Client: The target is a DUF4258 domain-containing protein: MKIIIMSIVVITCLNSGLYSQSMVQQQRIARKMMDTLGLTREKMKRIYNVNISLQELKYEARRQHTNIDSIQVLFQSIENRRDSLYRIIIADSVLFSTYKRKKVQLVSIE

The starting nanobody is: QVQLQESGGGLVQAGGSLRLSCAASAAIFSDYDMGWYRQAPGKERAAAAAALLGAGTLAADSVKGRFTISRDNAKNTVYLQMNSLKPEDTAVYYCAAFNIDFVLTAYWGQGTQVTVSS

Modelled complex:
């Protein structure tokens, strides 16, 4: 139901809608992480770029699989990669632990 | 405090049926995917079926065609209809409110035992 948008100009001309909403959600997550962890705006932008890249992988996996076991295995591998990338970006073990502890709330729809 | 309320477990003969129910608060039900996990003796807890927020369901291959999950949004309740039960379906069944995209469980039920005798 959500659509990924390529560039602002091209996407506006071609398509908008569900993927614009997904990009908004990924930006919201990055902003909540910045606010919660006290990150710089530069780190927030890097987190957003990771969020967008990983979301595309999940959309591809979701299109190709209907088995919940397969989906959860694939999504867990993507989340493990997120953790590796986030650890590098955050660059602070206490803040990274705080992120892990609060992840359910940080990524929630609300 | 109980966030998810399960019911419907019990003892049943192979080939029989059971229906599990899980009631949640409106806030939980509106914000999360809902589903059923199970843990058989000596095994890890594994997903059996899920009813996603955006509509649609997922199931494990081991239960496809036999188990049906459904949501009743008016009652904030998810159901698992289990048919053609086999002894290998014997497990504790847990209702869960979770986020499938991020592989996170926000709430677990207390669990209800399902025992399928041969």
């Amino acid at each position: 139901m959500k659509i990924i948008i390529m560039s602002i100009v091209v996407i506006t001309c071609l398509n908008s809608g569900l993927y614009s909403q997904s990009m908004v959600q990924q930006q919201r997550i990055a902003r909540k992480m910045m606010d919660t962890l006290g990150l710089t705006r530069e780190k927030m932008k890097r987190i957003y770029n990771v969020n967008i890249s990983l979301q595309e992988l999940k959309y591809e996996a979701r299109r190709q699989h209907t088995n919940i076991d397969s989906i959860q295995v694939l999504f867990q591998s993507i989340e493990n990669r997120r953790d590796s990338l986030y650890r590098i970006i955050i660059a602070d073990s206490v803040l990274f632990s705080t992120y892990k502890r609060k992840k359910v709330q940080l990524v929630s729809i609300e | 405090q109980v966030q998810l309320q399960e019911s419907g477990g019990g003892l049943v003969q192979a080939g029989g049926s059971l229906r599990l129910s899980c009631a949640a608060s409106a806030a939980i039900f509106s914000d999360y995917d809902m589903g059923w996990y199970r843990q058989a003796p000596g095994k890890e807890r594994a997903a059996a079926a899920a009813a996603l927020l955006g509509a649609g369901t997922l199931a494990a291959d081991s239960v496809k065609g036999r188990f049906t999950i459904s949501r009743d949004n008016a009652k904030n309740t998810v159901y698992l209809q289990m048919n053609s039960l086999k002894p290998e379906d014997t497990a504790v069944y847990y209702c869960a409110a979770f986020n499938i995209d991020f592989v996170l469980t926000a709430y677990w039920g207390q669990g209800t035992q399902v025992t399928v005798s041969s």

Consultant: All the structures and effects on binding here are computed predictions, with nothing measured in a lab.

Client: Numbering sequentially along each chain, trial 1 changes the binder's D to N at position 31 and A to L at position 106. What happens?

Consultant: It scores below the starting design, which remains our reference. In CDR1, either residue at 31 only grazes target I109 and E110. In CDR3, L106 rests against target V104, which alanine hardly reaches, but binder D61 loses its packing with target N67. Neither substitution can be blamed alone.

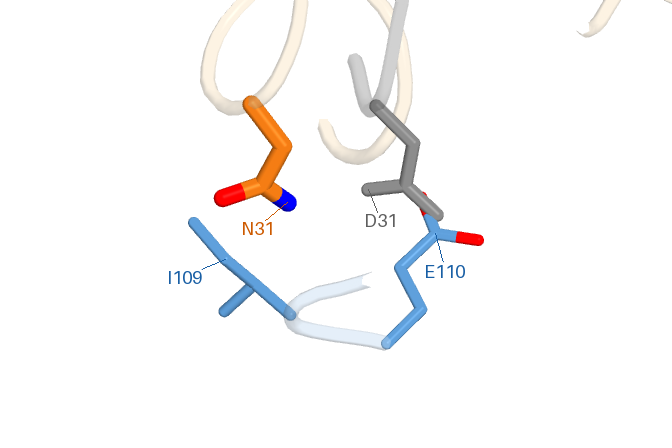
D to N at position 31 near target I109 and E110, with the old side chain gray, the new orange and target residues blue. Only one of the repeated predictions is pictured each time, with dashes for its possible hydrogen bonds; only those that persist from model to model count as bonds in the text.

Client: Trial 2 has D to S at position 31 and L to G at position 104.

Consultant: That scores far below the reference, with no reliable pose. Binder D31 is peripheral, whereas L104 in CDR3 lies against target K103 and V104. Glycine removes that side chain and loosens the loop, making it the likelier cause.

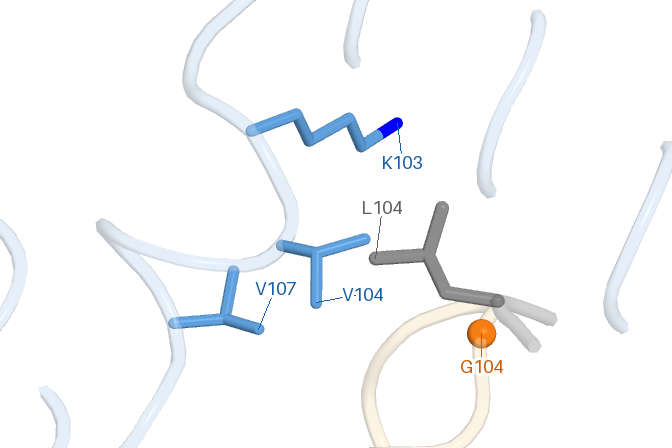
L to G at position 104, with target K103, V104 and V107.

Client: What about L to A at position 58, I to T at position 100 and V to I at position 103?

Consultant: Trial 3 falls far below the reference and cannot be placed with confidence. Originally, binder L58 in CDR2 covers target I68, while CDR3's I100 meets target I71 and its V103 meets target F75 and Q76. Thinning this largely hydrophobic contact may be the cost.

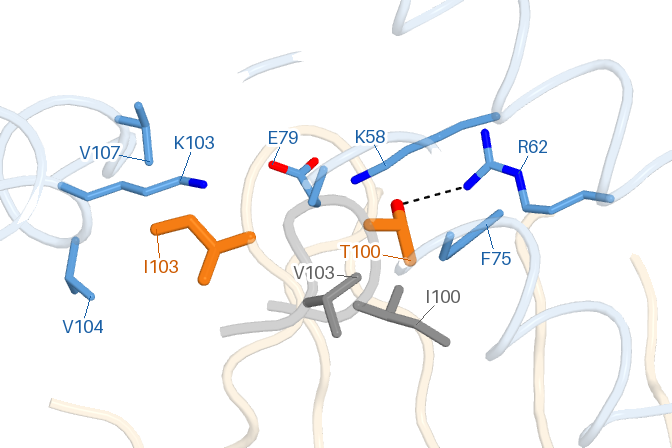
V to I at position 103 and I to T at position 100, with target residues including F75 and E79.

Client: Trial 4 takes I to G at position 100 and L to P at position 104.

Consultant: It scores far below the reference, leaving the pose uncertain. The original side chains contact target I71, K103 and V104. Besides replacing them, flexible glycine and rigid proline could reshape CDR3.

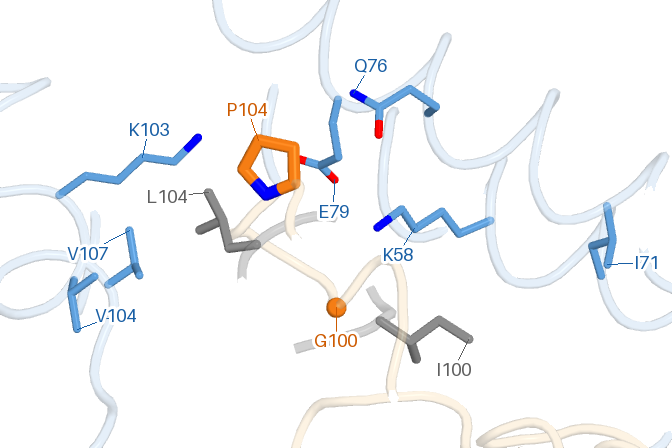
L to P at position 104 and I to G at position 100, near target I71, K103 and V104.

Client: And L to V at position 52 with D to E at position 101?

Consultant: Trial 5 scores level with the reference, so neither is kept. Binder position 52 loses a faint contact with target R62. E101 preserves the backbone hydrogen bond to target K58 and reaches target Q21 and F75, while binder I100 picks up target I68. These additions bring no net gain.

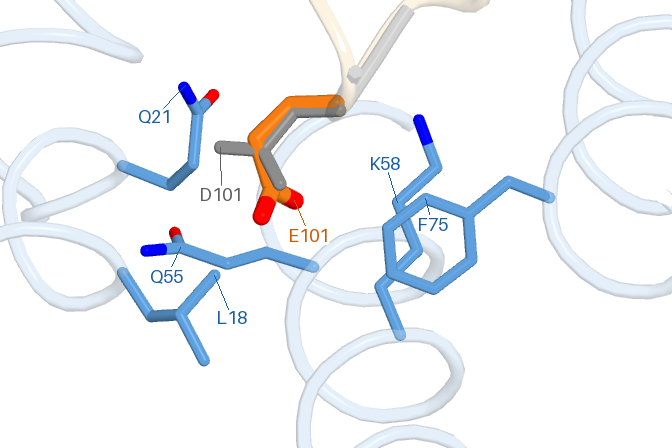
D to E at position 101, with target Q21, K58 and F75.

Client: Trial 6 pairs L to V at position 52 with F to I at position 102.

Consultant: The pair lands far below the reference, without a dependable pose. Binder F102, in CDR3, nestles among target I29, E79, R82, K103 and V107. Since V52 is tolerated in trial 5, losing the broad aromatic ring is the probable cause.

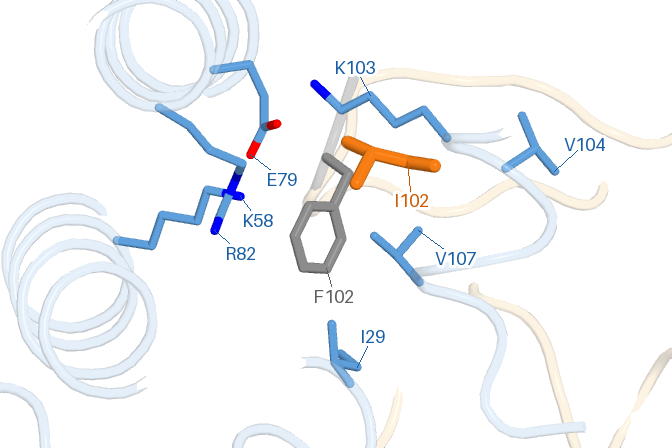
F to I at position 102, among target I29, E79, R82 and V107.

Client: How does trial 7 fare, with A to L at position 59 and F to Y at position 102?

Consultant: It scores above the reference and replaces it. Binder 59, in CDR2, keeps its backbone-to-backbone hydrogen bond with target I68. Y102 gives up target I29 but retains the ring's other contacts and hydrogen-bonds to target Q26. Binder K64 and I100 also gain packing against target N67 and I68, respectively. The hydroxyl plausibly helps, though its effect is not isolated.

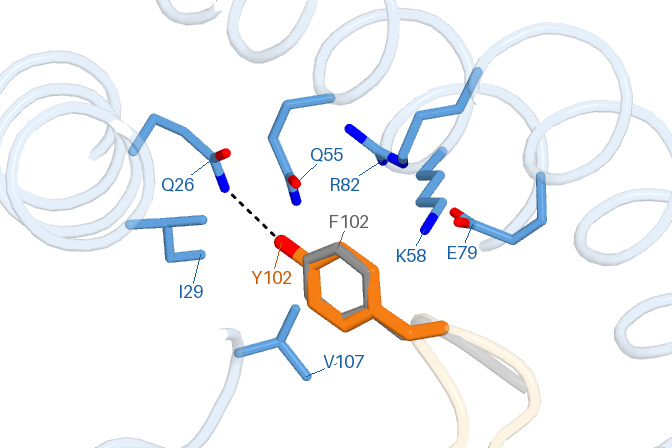
F to Y at position 102, with target Q26, I29, E79 and R82.

Client: Trial 8 makes D to P at position 101 and Y to Q at position 102.

Consultant: This scores far below the new reference, and no trustworthy pose emerges. In the reference, binder D101 has a backbone hydrogen bond to target K58 and a salt bridge to target R62. Proline may distort that backbone, while glutamine removes the neighboring ring.

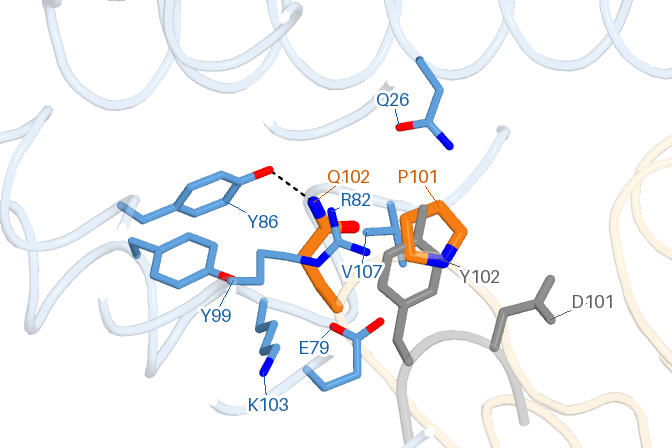
Y to Q at position 102 and D to P at position 101, with target Q26, E79 and R82.

Client: What of L to Y at position 58, Y to N at position 102 and L to V at position 104?

Consultant: Trial 9 is far below the reference, its placement unresolved. It alters three packing sites: binder L58 on target I68 and I71, the ring at 102, and binder L104 on target K103 and V104. Any of them could contribute.

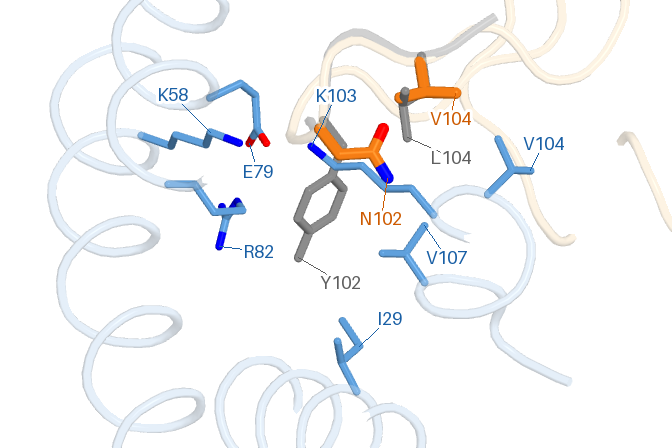
Y to N at position 102 and L to V at position 104, near target R82, K103 and V104.

Client: Trial 10 brings I to L at position 100 and D to L at position 101.

Consultant: It roughly ties with the reference, which stays. Binder L100 keeps target I71 and trades I68 for Q72 and F75. L101 loses the salt bridge but holds the backbone bond and leans on target K58 and F75. New packing may offset the lost charge pair.

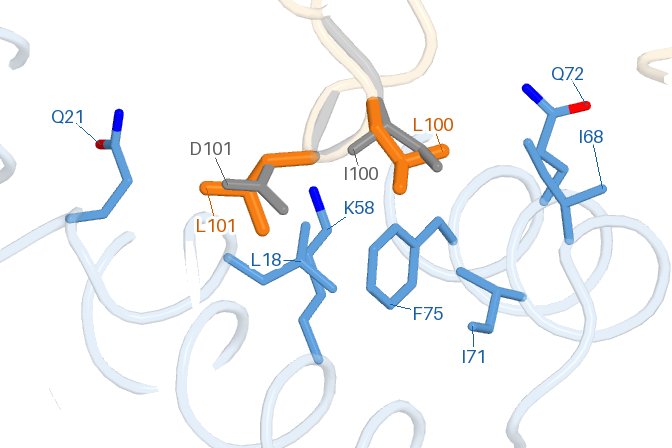
D to L at position 101 and I to L at position 100, with target K58, I71 and F75.

Client: And I to V at position 100, Y to R at position 102 and L to I at position 104?

Consultant: Trial 11 scores below the reference. The shorter V100 only skims target I71 and F75. R102 loses the bond to target Q26 and puts positive charge near target K58 and R82, probably causing repulsion. I104 keeps leucine's partners, while binder K64 loses its hydrogen bond to target T66.

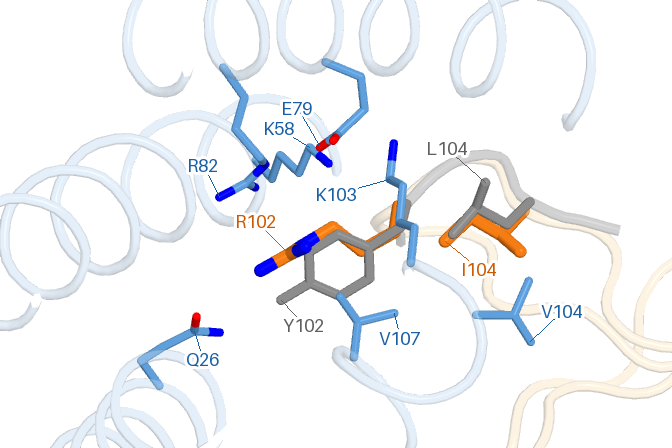
Y to R at position 102 and L to I at position 104, with target K58, R82 and V104.

Client: Trial 12 has D to G at position 101 and A to V at position 106.

Consultant: The score drops far below the reference, with no convincing pose. Binder A106 hardly meets target V104, whereas D101 engages target K58 and R62. Glycine might make the loop too flexible, although valine's role cannot be excluded.

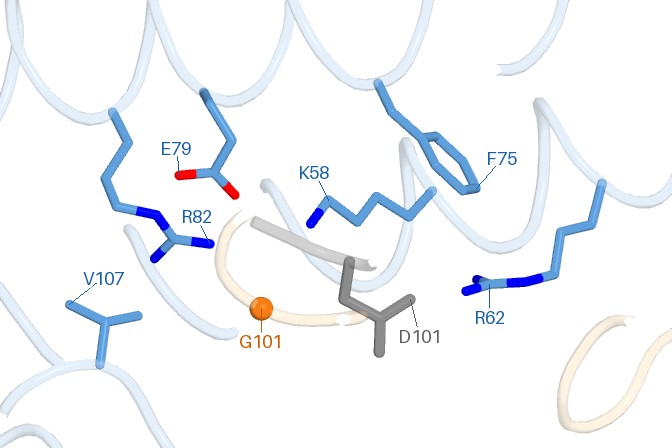
D to G at position 101, with target K58, R62 and F75.

Client: What comes of N to L at position 99 and Y to E at position 102?

Consultant: Trial 13 scores far below the reference. Binder 99 just brushes target V107 either way. E102 keeps only V107 of tyrosine's target partners and sits near the negative target E79; binder K64 also stops packing against target N67. With both charges lining this site, it seems to suit neither glutamate nor arginine.

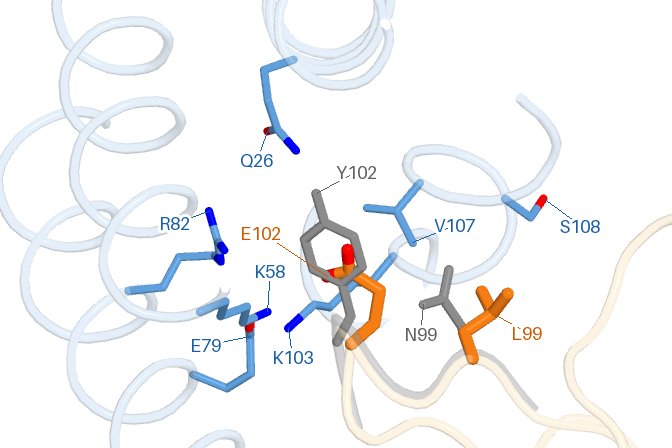
Y to E at position 102 and N to L at position 99, near target E79, R82 and V107.

Client: Trial 14 combines L to Q at position 53, Y to F at position 102 and V to I at position 103.

Consultant: Together they score below the reference. Binder 53 stays at the fringe, by target I109. F102 regains target I29 but loses the bond to Q26, and I103 adds target Q72 to F75 and Q76. The contacts do not single out a cause.

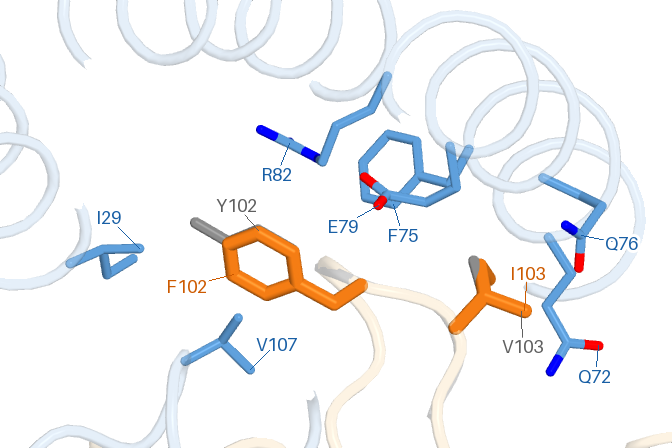
Y to F at position 102 and V to I at position 103, with target I29, Q72, F75 and Q76.

Client: How about I to L at position 100 with D to N at position 101?

Consultant: Trial 15 comes in above the reference, and both carry forward. Binder L100 contacts target I71 and F75 instead of I68 and I71. N101 keeps the backbone bond to target K58 and exchanges the salt bridge for a hydrogen bond to target Q55. Trial 10 differs only by leucine at 101, so asparagine is preferred here, perhaps for that new bond.

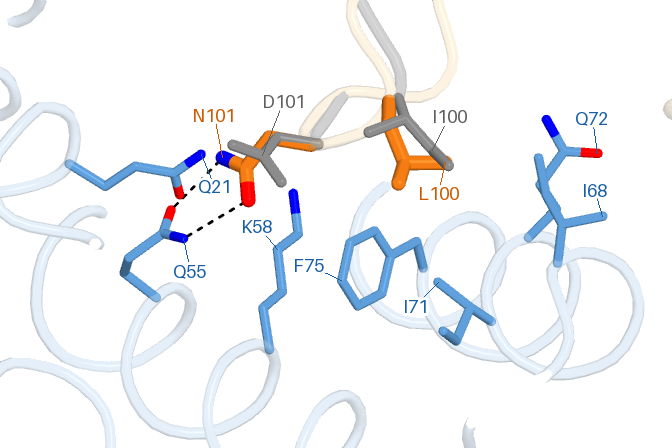
D to N at position 101 and I to L at position 100, with target Q55, K58, I71 and F75.

Client: Trial 16 takes Y to F at position 102 and L to Y at position 104.

Consultant: It scores on a par with the reference and is not adopted. F102 loses target Q26 and K103 but gains I29. Binder Y104 keeps target V104 and releases K103. The bond to target Q26 therefore looks dispensable in this setting.

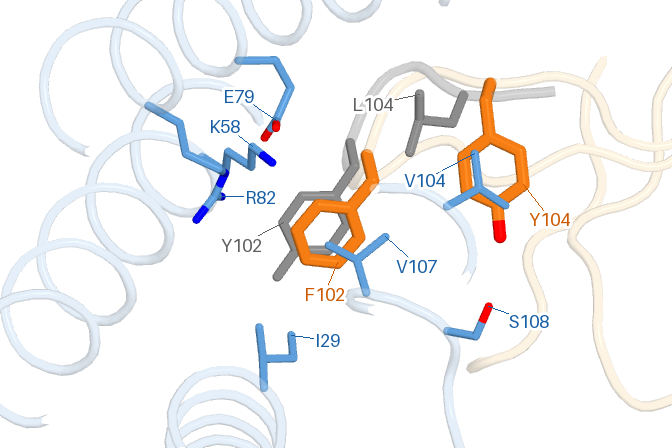
Y to F at position 102 and L to Y at position 104, near target I29, R82 and V104.

Client: And G to D at position 54, L to Y at position 59 and L to Y at position 104?

Consultant: Trial 17 scores above the reference and takes its place. In CDR2, where glycine has no steady contact, D54 forms a salt bridge with target R62. Y59 keeps the backbone bond to target I68. Binder Y104 holds target V104 but not K103, and Y102 loses packing with target R82 and K103. Giving target R62 an acidic partner again may explain the gain, but no substitution is isolated.

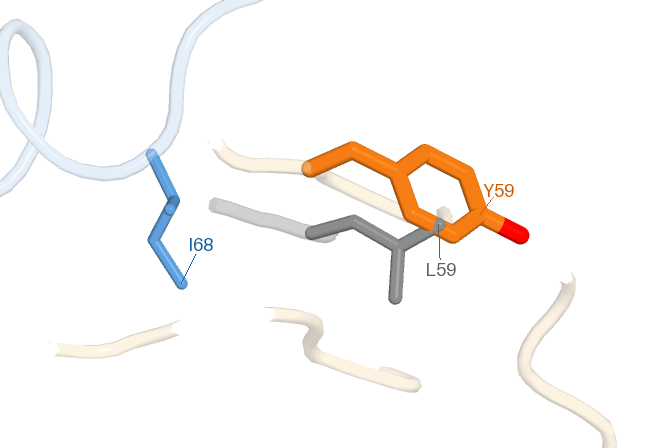
L to Y at position 59, beside target I68.

Client: Trial 18 makes Y to I at position 102 and Y to W at position 104.

Consultant: That puts it below the reference. Binder W104 meets target V104 as tyrosine does. I102 touches target V104 and V107 but lacks the bond to Q26. As in trial 6, a branched side chain seems a poor replacement for the ring, though tryptophan may contribute.

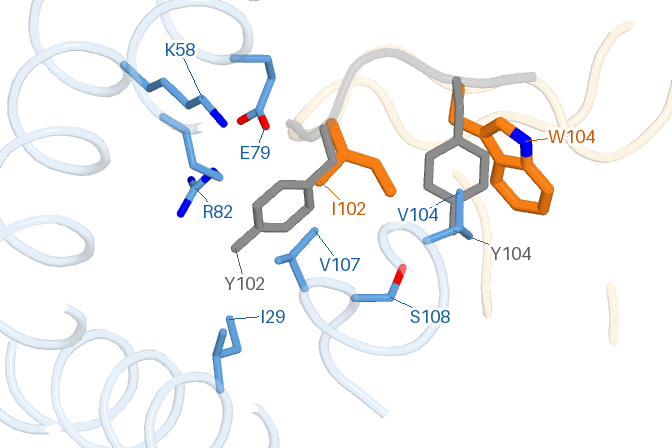
Y to I at position 102 and Y to W at position 104, with target V104 and V107.

Client: What about D to E at position 54 and V to F at position 103?

Consultant: Trial 19 scores far below the reference and yields no reliable pose. Binder V103 sits against target F75 and Q76, where phenylalanine may be too bulky. Lengthening D54 could also disturb its salt bridge with target R62.

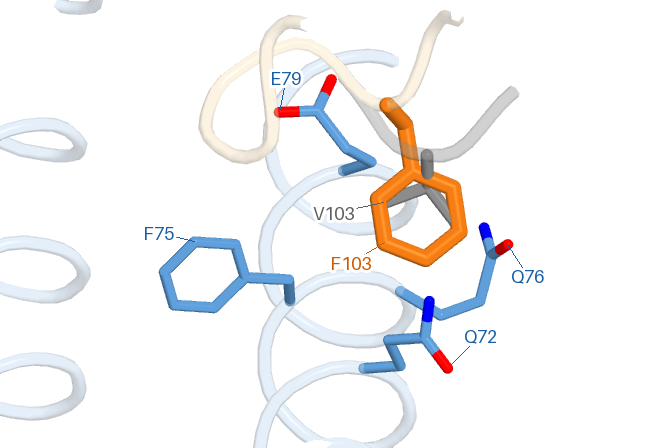
V to F at position 103, with target Q72, F75, Q76 and E79.

Client: Which design is best overall?

Consultant: The one from trial 17, which scores far above the start: QVQLQESGGGLVQAGGSLRLSCAASAAIFSDYDMGWYRQAPGKERAAAAAALLDAGTLYADSVKGRFTISRDNAKNTVYLQMNSLKPEDTAVYYCAAFNLNYVYTAYWGQGTQVTVSS

It carries the substituted residues D54, Y59, L100, N101, Y102 and Y104, and its interface is predicted with confidence.

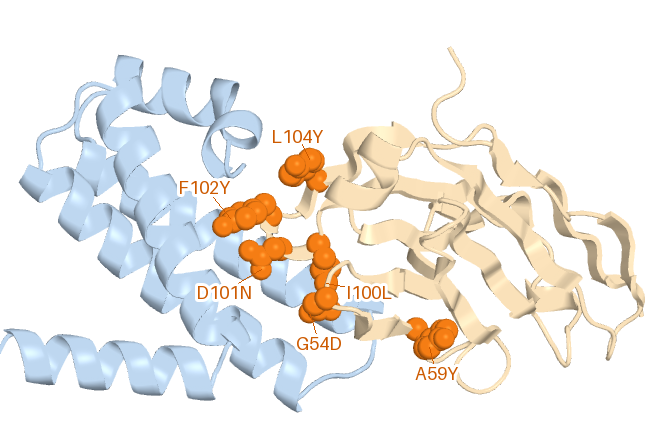
The whole final complex, target pale blue and binder pale orange, with side chains that differ from the start as orange spheres.

Client: So what does this target want from a binder?

Consultant: In CDR3, the predictions favor leucine or isoleucine at 100 against target I71, and asparagine at 101 bonding to target Q55 and, through the backbone, K58. They favor an uncharged aromatic ring at 102, compact valine at 103 against target F75 and Q76, and leucine or tyrosine at 104 on target V104.

In CDR2, they favor aspartate at 54 opposite target R62 and leucine at 58 over target I68 and I71. Position 59 bonds through its backbone and accepts varied side chains. The framework, never varied here, contributes too: binder Y37, D61 and K64 hydrogen-bond to target Q72, N67 and T66, respectively, and A47 rests on target I68.

The predictions argue against charged or nonaromatic residues at 102, glycine or proline in the contacting stretch of CDR3, and extra bulk at 103, although each warning comes from substitutions made in combination.